# Side-chain replacements in an antibody against a Modestobacter anti-sigma factor antagonist

Target sequence: MSAPSGTRDLDVRVGMIDGGCTVTVVGEVDTLGAPVLGGCLDELLACPDVRAVELDLSGVTFLDSAGLTVLVRAHRTAEGSGRVLRLRCGTGRAVLRPLQLTGLVDVLTLADAPDGLSRHLNV

Starting antibody Fv: VH: QVQLVQSGAEVKKPGSSVKVSCKASGYTSDDDIVHWVRQAPGQGLEWIGVIDPFIGYAAYNQKFKGRATITADKSTSTAYMELSSLRSEDTAVYYCARSRYEDPFSISPFDVWGQGTLVTVSS VL: QIQLTQSPSSLSASVGDRVTITCSASSSVSSVYWYQQKPGKAPKAWIYKTSNLASGVPSRFSGSGSGTDYTLTISSLQPEDFATYYCQQYDNGRWTFGGGTKVEIK

Modelled complex:
């Protein structure tokens, strides 16, 4: 579960699950935080034992173009290697607004919330 | 309510650049997303691109491949559209327009428009 | 990129006539938006999300459609309805407009 914490405004935690991992992100995914998340996702998506990544963005308070670039890169890496990347976006506007504007809500795999902690997105 | 006021008409030579400004006045919001649309004489509307100043993201119609640059200055509530390598075909009225972010799957209309800026490209 | 084809490109009709304007998308879209533009003026939002009238739009206007085929209907044309009407769609972070339909009153 130990994930690197690269800035005082971003916390990235990795937990192992059967066949993959969860990545929980709290704080701002901006020019400073995006490389931390990107590096974490690059390592996990290169690991042969990780076939699925659940990316929990429900604690993210800000997501800009730097953060969006990381998500796009991770999506392409997962798709190109036959891995699954699923996003939990929560109910906050910080994640959902940039995903709408870029069209990524229609491209990324958004996970259902089994207990209501993350909102199920209707399309 | 918000009003969008654009810079004045311009006459340009082929090969030059133009930068049109769009200043928001009245009540403004972090939810305001700015679009640029042009209309050649006697022709229809053509979407150029969009900026979301809150997240620092801009996107463009592929037709304007590398020629259009859309920026914003939040401190002055002003958006800009710069078009380079001007041709006679770029003669048009250029509009800015606002849409308001509401949710990830409910696209808002362009409900406030600037008055338009005539750009004439002639030798 | 999704293309929108409006039909007809222009029409002329009498006050009181029922007028129907179509907007065909090159592939399925979730909804269509309509704008009214009078000569020398910026466009105005007219119908959003296929069938919802913008504020101040008279009830003689309606919108309908799904998939690739959408319509704007004026049930009883009035002199103030002289304008060009544009459809618009959003897909994958991009917006496009139809070519417009010019409505003229006889």

The site on this anti-sigma factor antagonist is mostly helical. Target R93 and R97 supply positive charge, L96, P98, L101 and V105 offer nonpolar surface, and Q100 can form hydrogen bonds through both backbone and side chain. Every structure and binding effect described here is computed, and none is measured. Antibody residues are labelled heavy or light and numbered sequentially along each chain.

In the starting model, heavy D31 forms salt bridges with both arginines, and heavy D52 pairs with target R97. Heavy I33, V50, D52 and Y57 surround target L101, while heavy CDR3 and light Y90 engage target Q100. Each mutant is made from, and compared with, the current lead, meaning the best design so far.

## Heavy F105Y

Once heavy F105Y is introduced, the predicted interaction with the target strengthens. The phenylalanine, in CDR3, rests against target V105. Tyrosine keeps that contact and also reaches target A113, P114 and L117, so engaging more than V105 alone may be what helps. This mutant becomes the current lead.

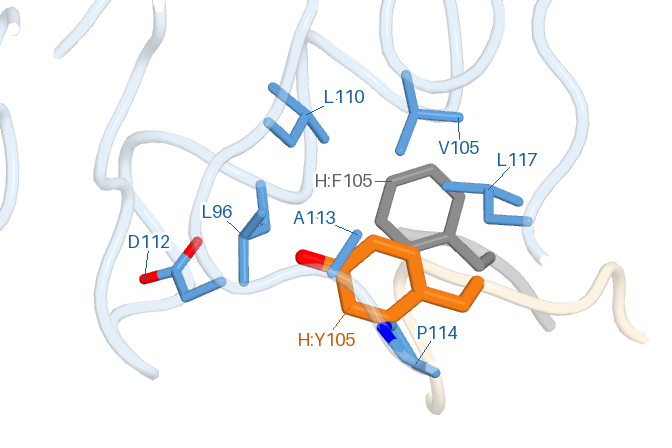
Heavy F105Y, with the old side chain in gray overlaid on the new pose, the new one in orange, and target residues including V105, A113, P114 and L117 in blue. In every panel, a dashed line is a polar contact in that particular model; the description keeps to bonds found in a majority of the models.

## Heavy Y57D

Relative to the current lead, modelled binding deteriorates sharply with heavy Y57D. The CDR2 tyrosine lies against target L101 and T102. The mutant cannot be placed reliably, so its contacts are unknown, but a short, charged side chain is probably a poor cover for this largely nonpolar surface. Tyrosine stays.

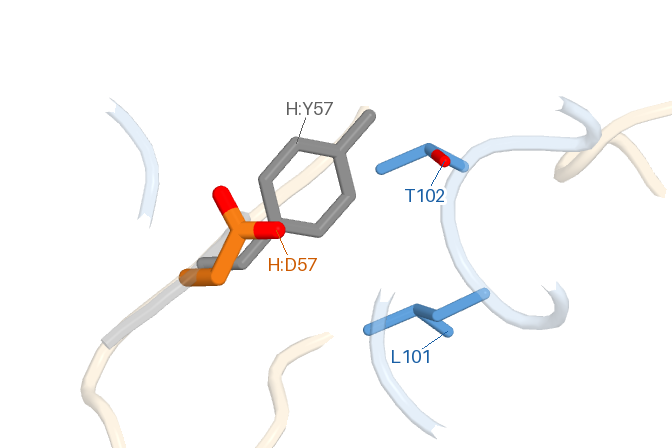
Heavy Y57D, overlaid on the earlier pose beside target L101 and T102.

## Heavy Y101F/light R94P

The double mutant heavy Y101F/light R94P is predicted to be a tighter binder than the current lead. In heavy CDR3, the ring loses its hydroxyl, stays against target R97 and Q100, and exchanges target R93 for L101. In light CDR3, the arginine has no consistent target partner, and the proline only grazes target T102 and G103.

The pose also shifts. Heavy F54 moves from target R97 to R93, heavy I55 picks up R97, and heavy Y57 reaches target D64. Heavy D52 leaves target L101, and heavy D103 loses its backbone hydrogen bond to target Q100. A less polar ring may suit the leucine, and proline may stiffen its loop, but neither replacement can be credited separately. Both are carried forward.

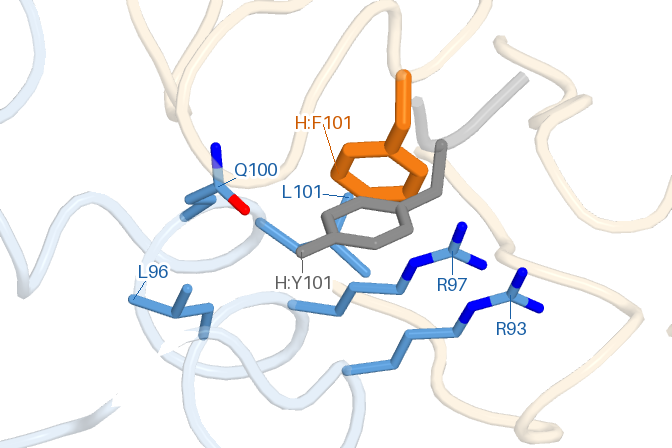
Heavy Y101F among target R93, R97, Q100 and L101.

## Heavy D31K/D52L

The computed verdict on heavy D31K/D52L is greatly reduced binding. Heavy D31 in CDR1 pairs with target R93 and R97, and heavy D52 in CDR2 pairs with R97. The mutant has no dependable pose. Removing both acids and putting a positive charge near the arginines is the likely cause, although each replacement's share is unknown. Both aspartates are retained.

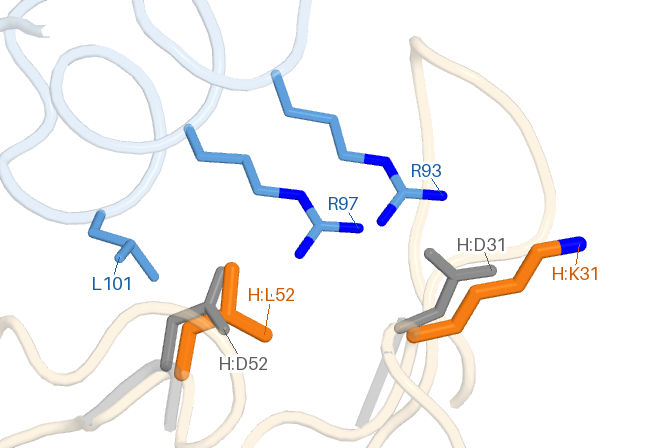
Heavy D31K/D52L, overlaid on the earlier pose with target R93, R97 and L101.

## Heavy I33E

The predicted effect of heavy I33E on binding is strongly negative. This CDR1 isoleucine now only brushes target L101, yet the mutant yields no trustworthy pose. Glutamate plausibly pays for shedding water beside a leucine that cannot compensate its charge. Even a position with little contact can be selective, and isoleucine stays.

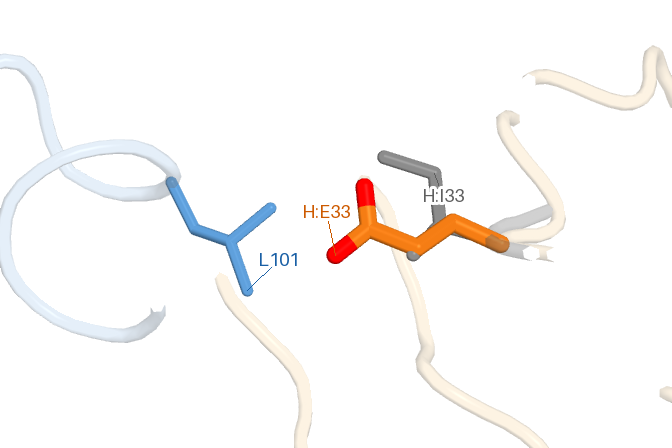
Heavy I33E, overlaid on the earlier pose next to target L101.

## Light D91S

With light D91S, the antibody is expected to hold the target more firmly. The CDR3 aspartate forms a salt bridge with target R119, whereas serine makes no lasting target contact. The contacts do not explain the gain, a reminder that a modelled salt bridge need not be a net benefit. Serine joins the current lead.

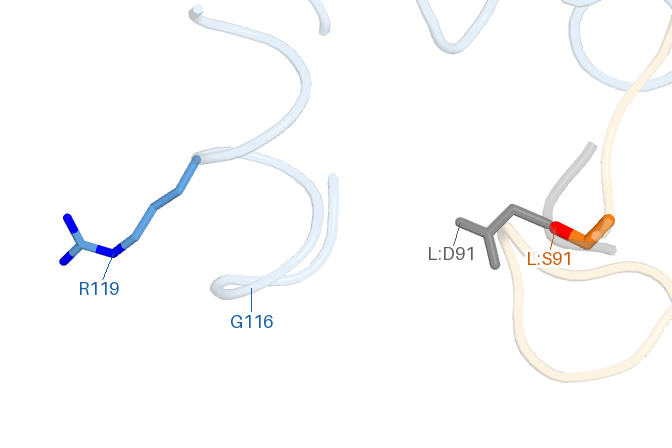
Light D91S with target G116 and R119.

## Light G93P

Once light G93P is introduced, the modelled interaction weakens greatly. This CDR3 glycine makes backbone-to-backbone hydrogen bonds with target Q100 and G103. Proline loses them and leans on target T102 and G103, while heavy Y105 trades target P114 for H120. Glycine's small size and flexibility probably allow a close backbone approach that proline prevents. The replacement is dropped.

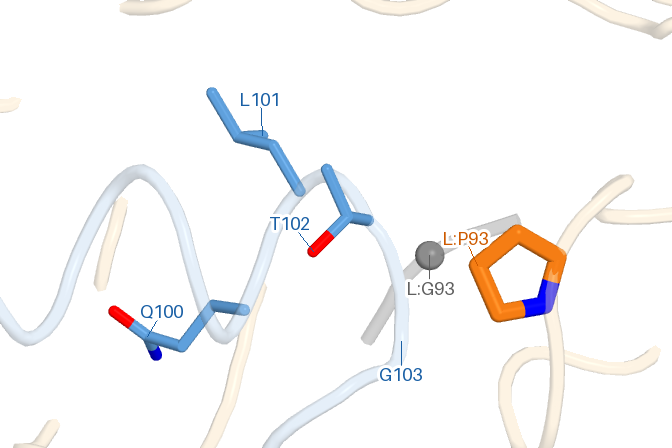
Light G93P beside target Q100, L101, T102 and G103.

## Heavy Y57F

For heavy Y57F, predicted binding improves relative to the current lead. Both rings contact target D64, L68, P98, L101 and T102, so no new partner accounts for the difference. One inference is that this mostly nonpolar patch favors a ring with no hydroxyl to bury, which also fits the poor result with aspartate. Phenylalanine is carried forward.

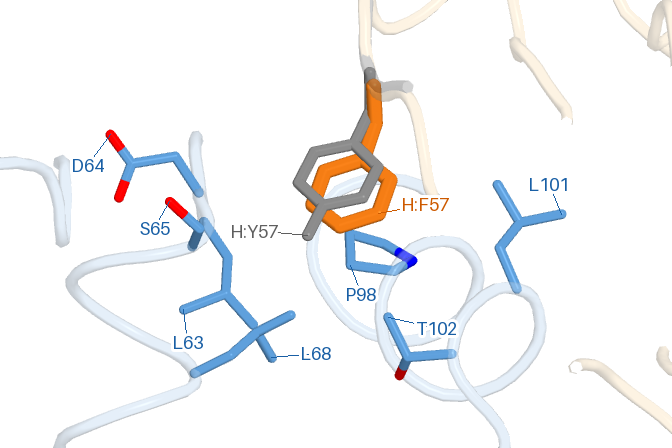
Heavy Y57F among target D64, L68, P98, L101 and T102.

## Heavy S106M/light G93K

The combination heavy S106M/light G93K is computed to be a much looser binder than the current lead. In heavy CDR3, serine has no stable target contact, and methionine merely skims target Q100. On the light chain, lysine rests on target T102 in place of glycine's backbone hydrogen bonds, and neighboring light N92 loses its hold on target Q100 and V105. The earlier proline result makes the lysine a suspect, but this mutant does not isolate it. Neither replacement is kept.

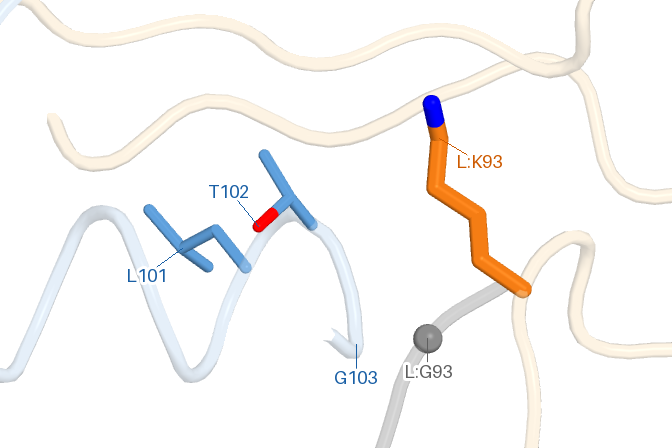
Light G93K near target L101, T102 and G103, with the old binder overlaid on the new pose.

## Light N92Q

The verdict on light N92Q is reduced predicted binding. Both amides at this CDR3 position hydrogen-bond to target Q100 and sit against Q100 and V105, so the contacts leave the loss unexplained. Glutamine's extra methylene may make the same arrangement costlier to hold. Asparagine remains.

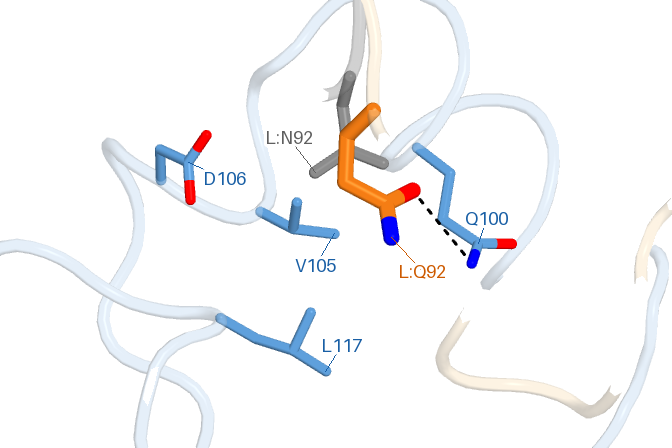
Light N92Q with target Q100, V105, D106 and L117.

## Light G93A

The modelled effect of light G93A on binding is strongly negative. Alanine adds only a methyl group, yet the backbone hydrogen bonds to target Q100 and G103 give way to a faint contact with T102. The pose moves, and light N92 again loses target Q100 and V105. All the replacements tried here lose the same backbone bonds, suggesting that the loop needs glycine's lack of bulk or its special backbone angles. Glycine stays.

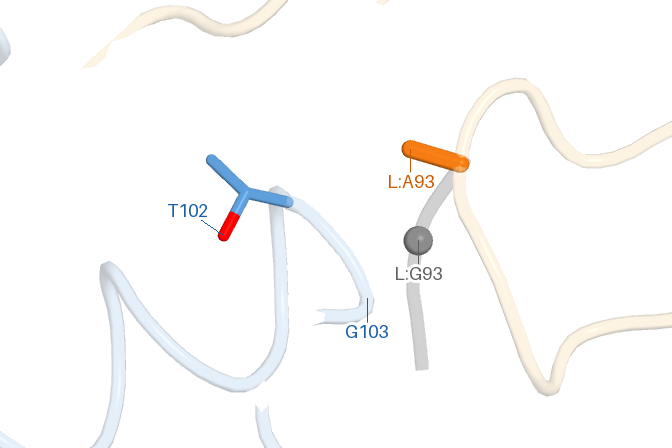
Light G93A near target T102 and G103, with the old binder overlaid on the new pose.

## Heavy D31E

With heavy D31E, the antibody is predicted to hold the target about as firmly. Glutamate preserves the salt bridges to target R93 and R97, which suggests that charge matters more than length when the partners are flexible arginines. The current lead keeps aspartate.

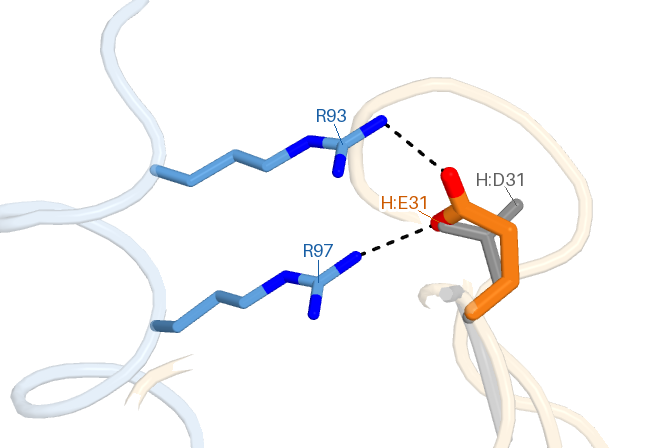
Heavy D31E with target R93 and R97.

## Heavy Y105M

Once heavy Y105M is introduced, the computed binding strength is essentially unaltered. In the current lead, tyrosine lies against target L96, P114 and L117, and its backbone hydrogen-bonds to target Q100. Methionine lacks that bond and settles against target L96, Q100 and V105. One set of contacts apparently substitutes for the other, and tyrosine is retained.

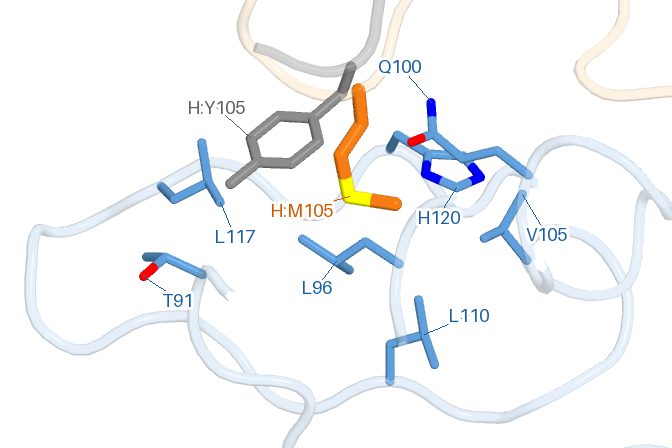
Heavy Y105M among target L96, Q100, V105 and L117.

## Heavy Y105R

For heavy Y105R, predicted binding remains about level with the current lead. Of tyrosine's contacts, arginine keeps only target L117, but it adds a hydrogen bond to the backbone of target S118. Its nonpolar stem and polar tip may together offset what is lost. The current lead is unchanged.

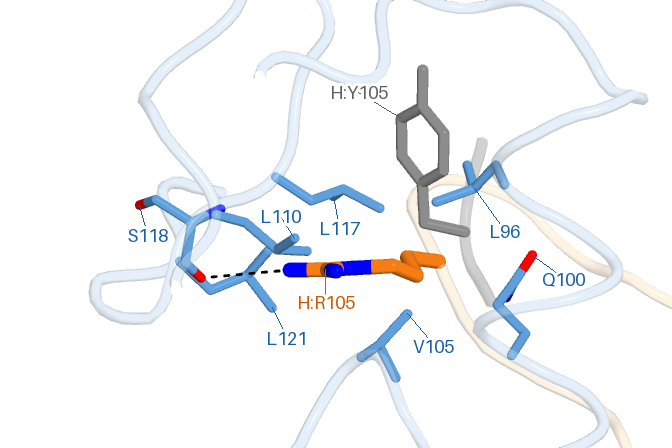
Heavy Y105R among target L96, V105, L117 and S118.

## The resulting design

The best design carries heavy Y57F/Y101F/F105Y and light D91S/R94P. It is predicted to bind far better than the starting antibody, and its interface is modelled with confidence.

Final sequence: VH: QVQLVQSGAEVKKPGSSVKVSCKASGYTSDDDIVHWVRQAPGQGLEWIGVIDPFIGFAAYNQKFKGRATITADKSTSTAYMELSSLRSEDTAVYYCARSRFEDPYSISPFDVWGQGTLVTVSS VL: QIQLTQSPSSLSASVGDRVTITCSASSSVSSVYWYQQKPGKAPKAWIYKTSNLASGVPSRFSGSGSGTDYTLTISSLQPEDFATYYCQQYSNGPWTFGGGTKVEIK

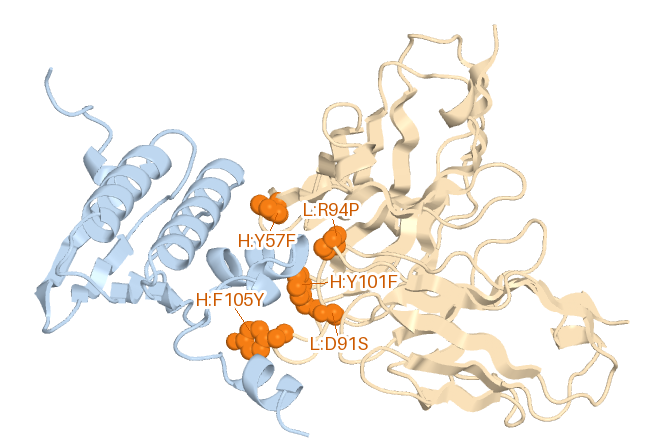
The whole final complex, with the target in pale blue, the antibody in pale orange, and side chains that differ from the start as orange spheres.

## What this target wants from a binder

The predictions favor acids facing target R93 and R97, supplied by heavy D31 and D52, with glutamate serving about equally at heavy 31. They also favor nonpolar cover for target L101, provided by heavy V50, F57, A59 and F101 together with light W95. Phenylalanine is the best residue tried at heavy 57. Heavy 105 is more permissive: tyrosine outranks phenylalanine, and methionine or arginine does about as well as tyrosine.

In light CDR3, the preferred arrangement has N92 against target Q100 and V105, and light G93 bonding to the backbone of target Q100 and G103. Serine is favored over aspartate at light 91. The predictions argue against acids at heavy 33 or 57, removing both acids that face the arginines, lengthening light N92, and giving light G93 even a small side chain.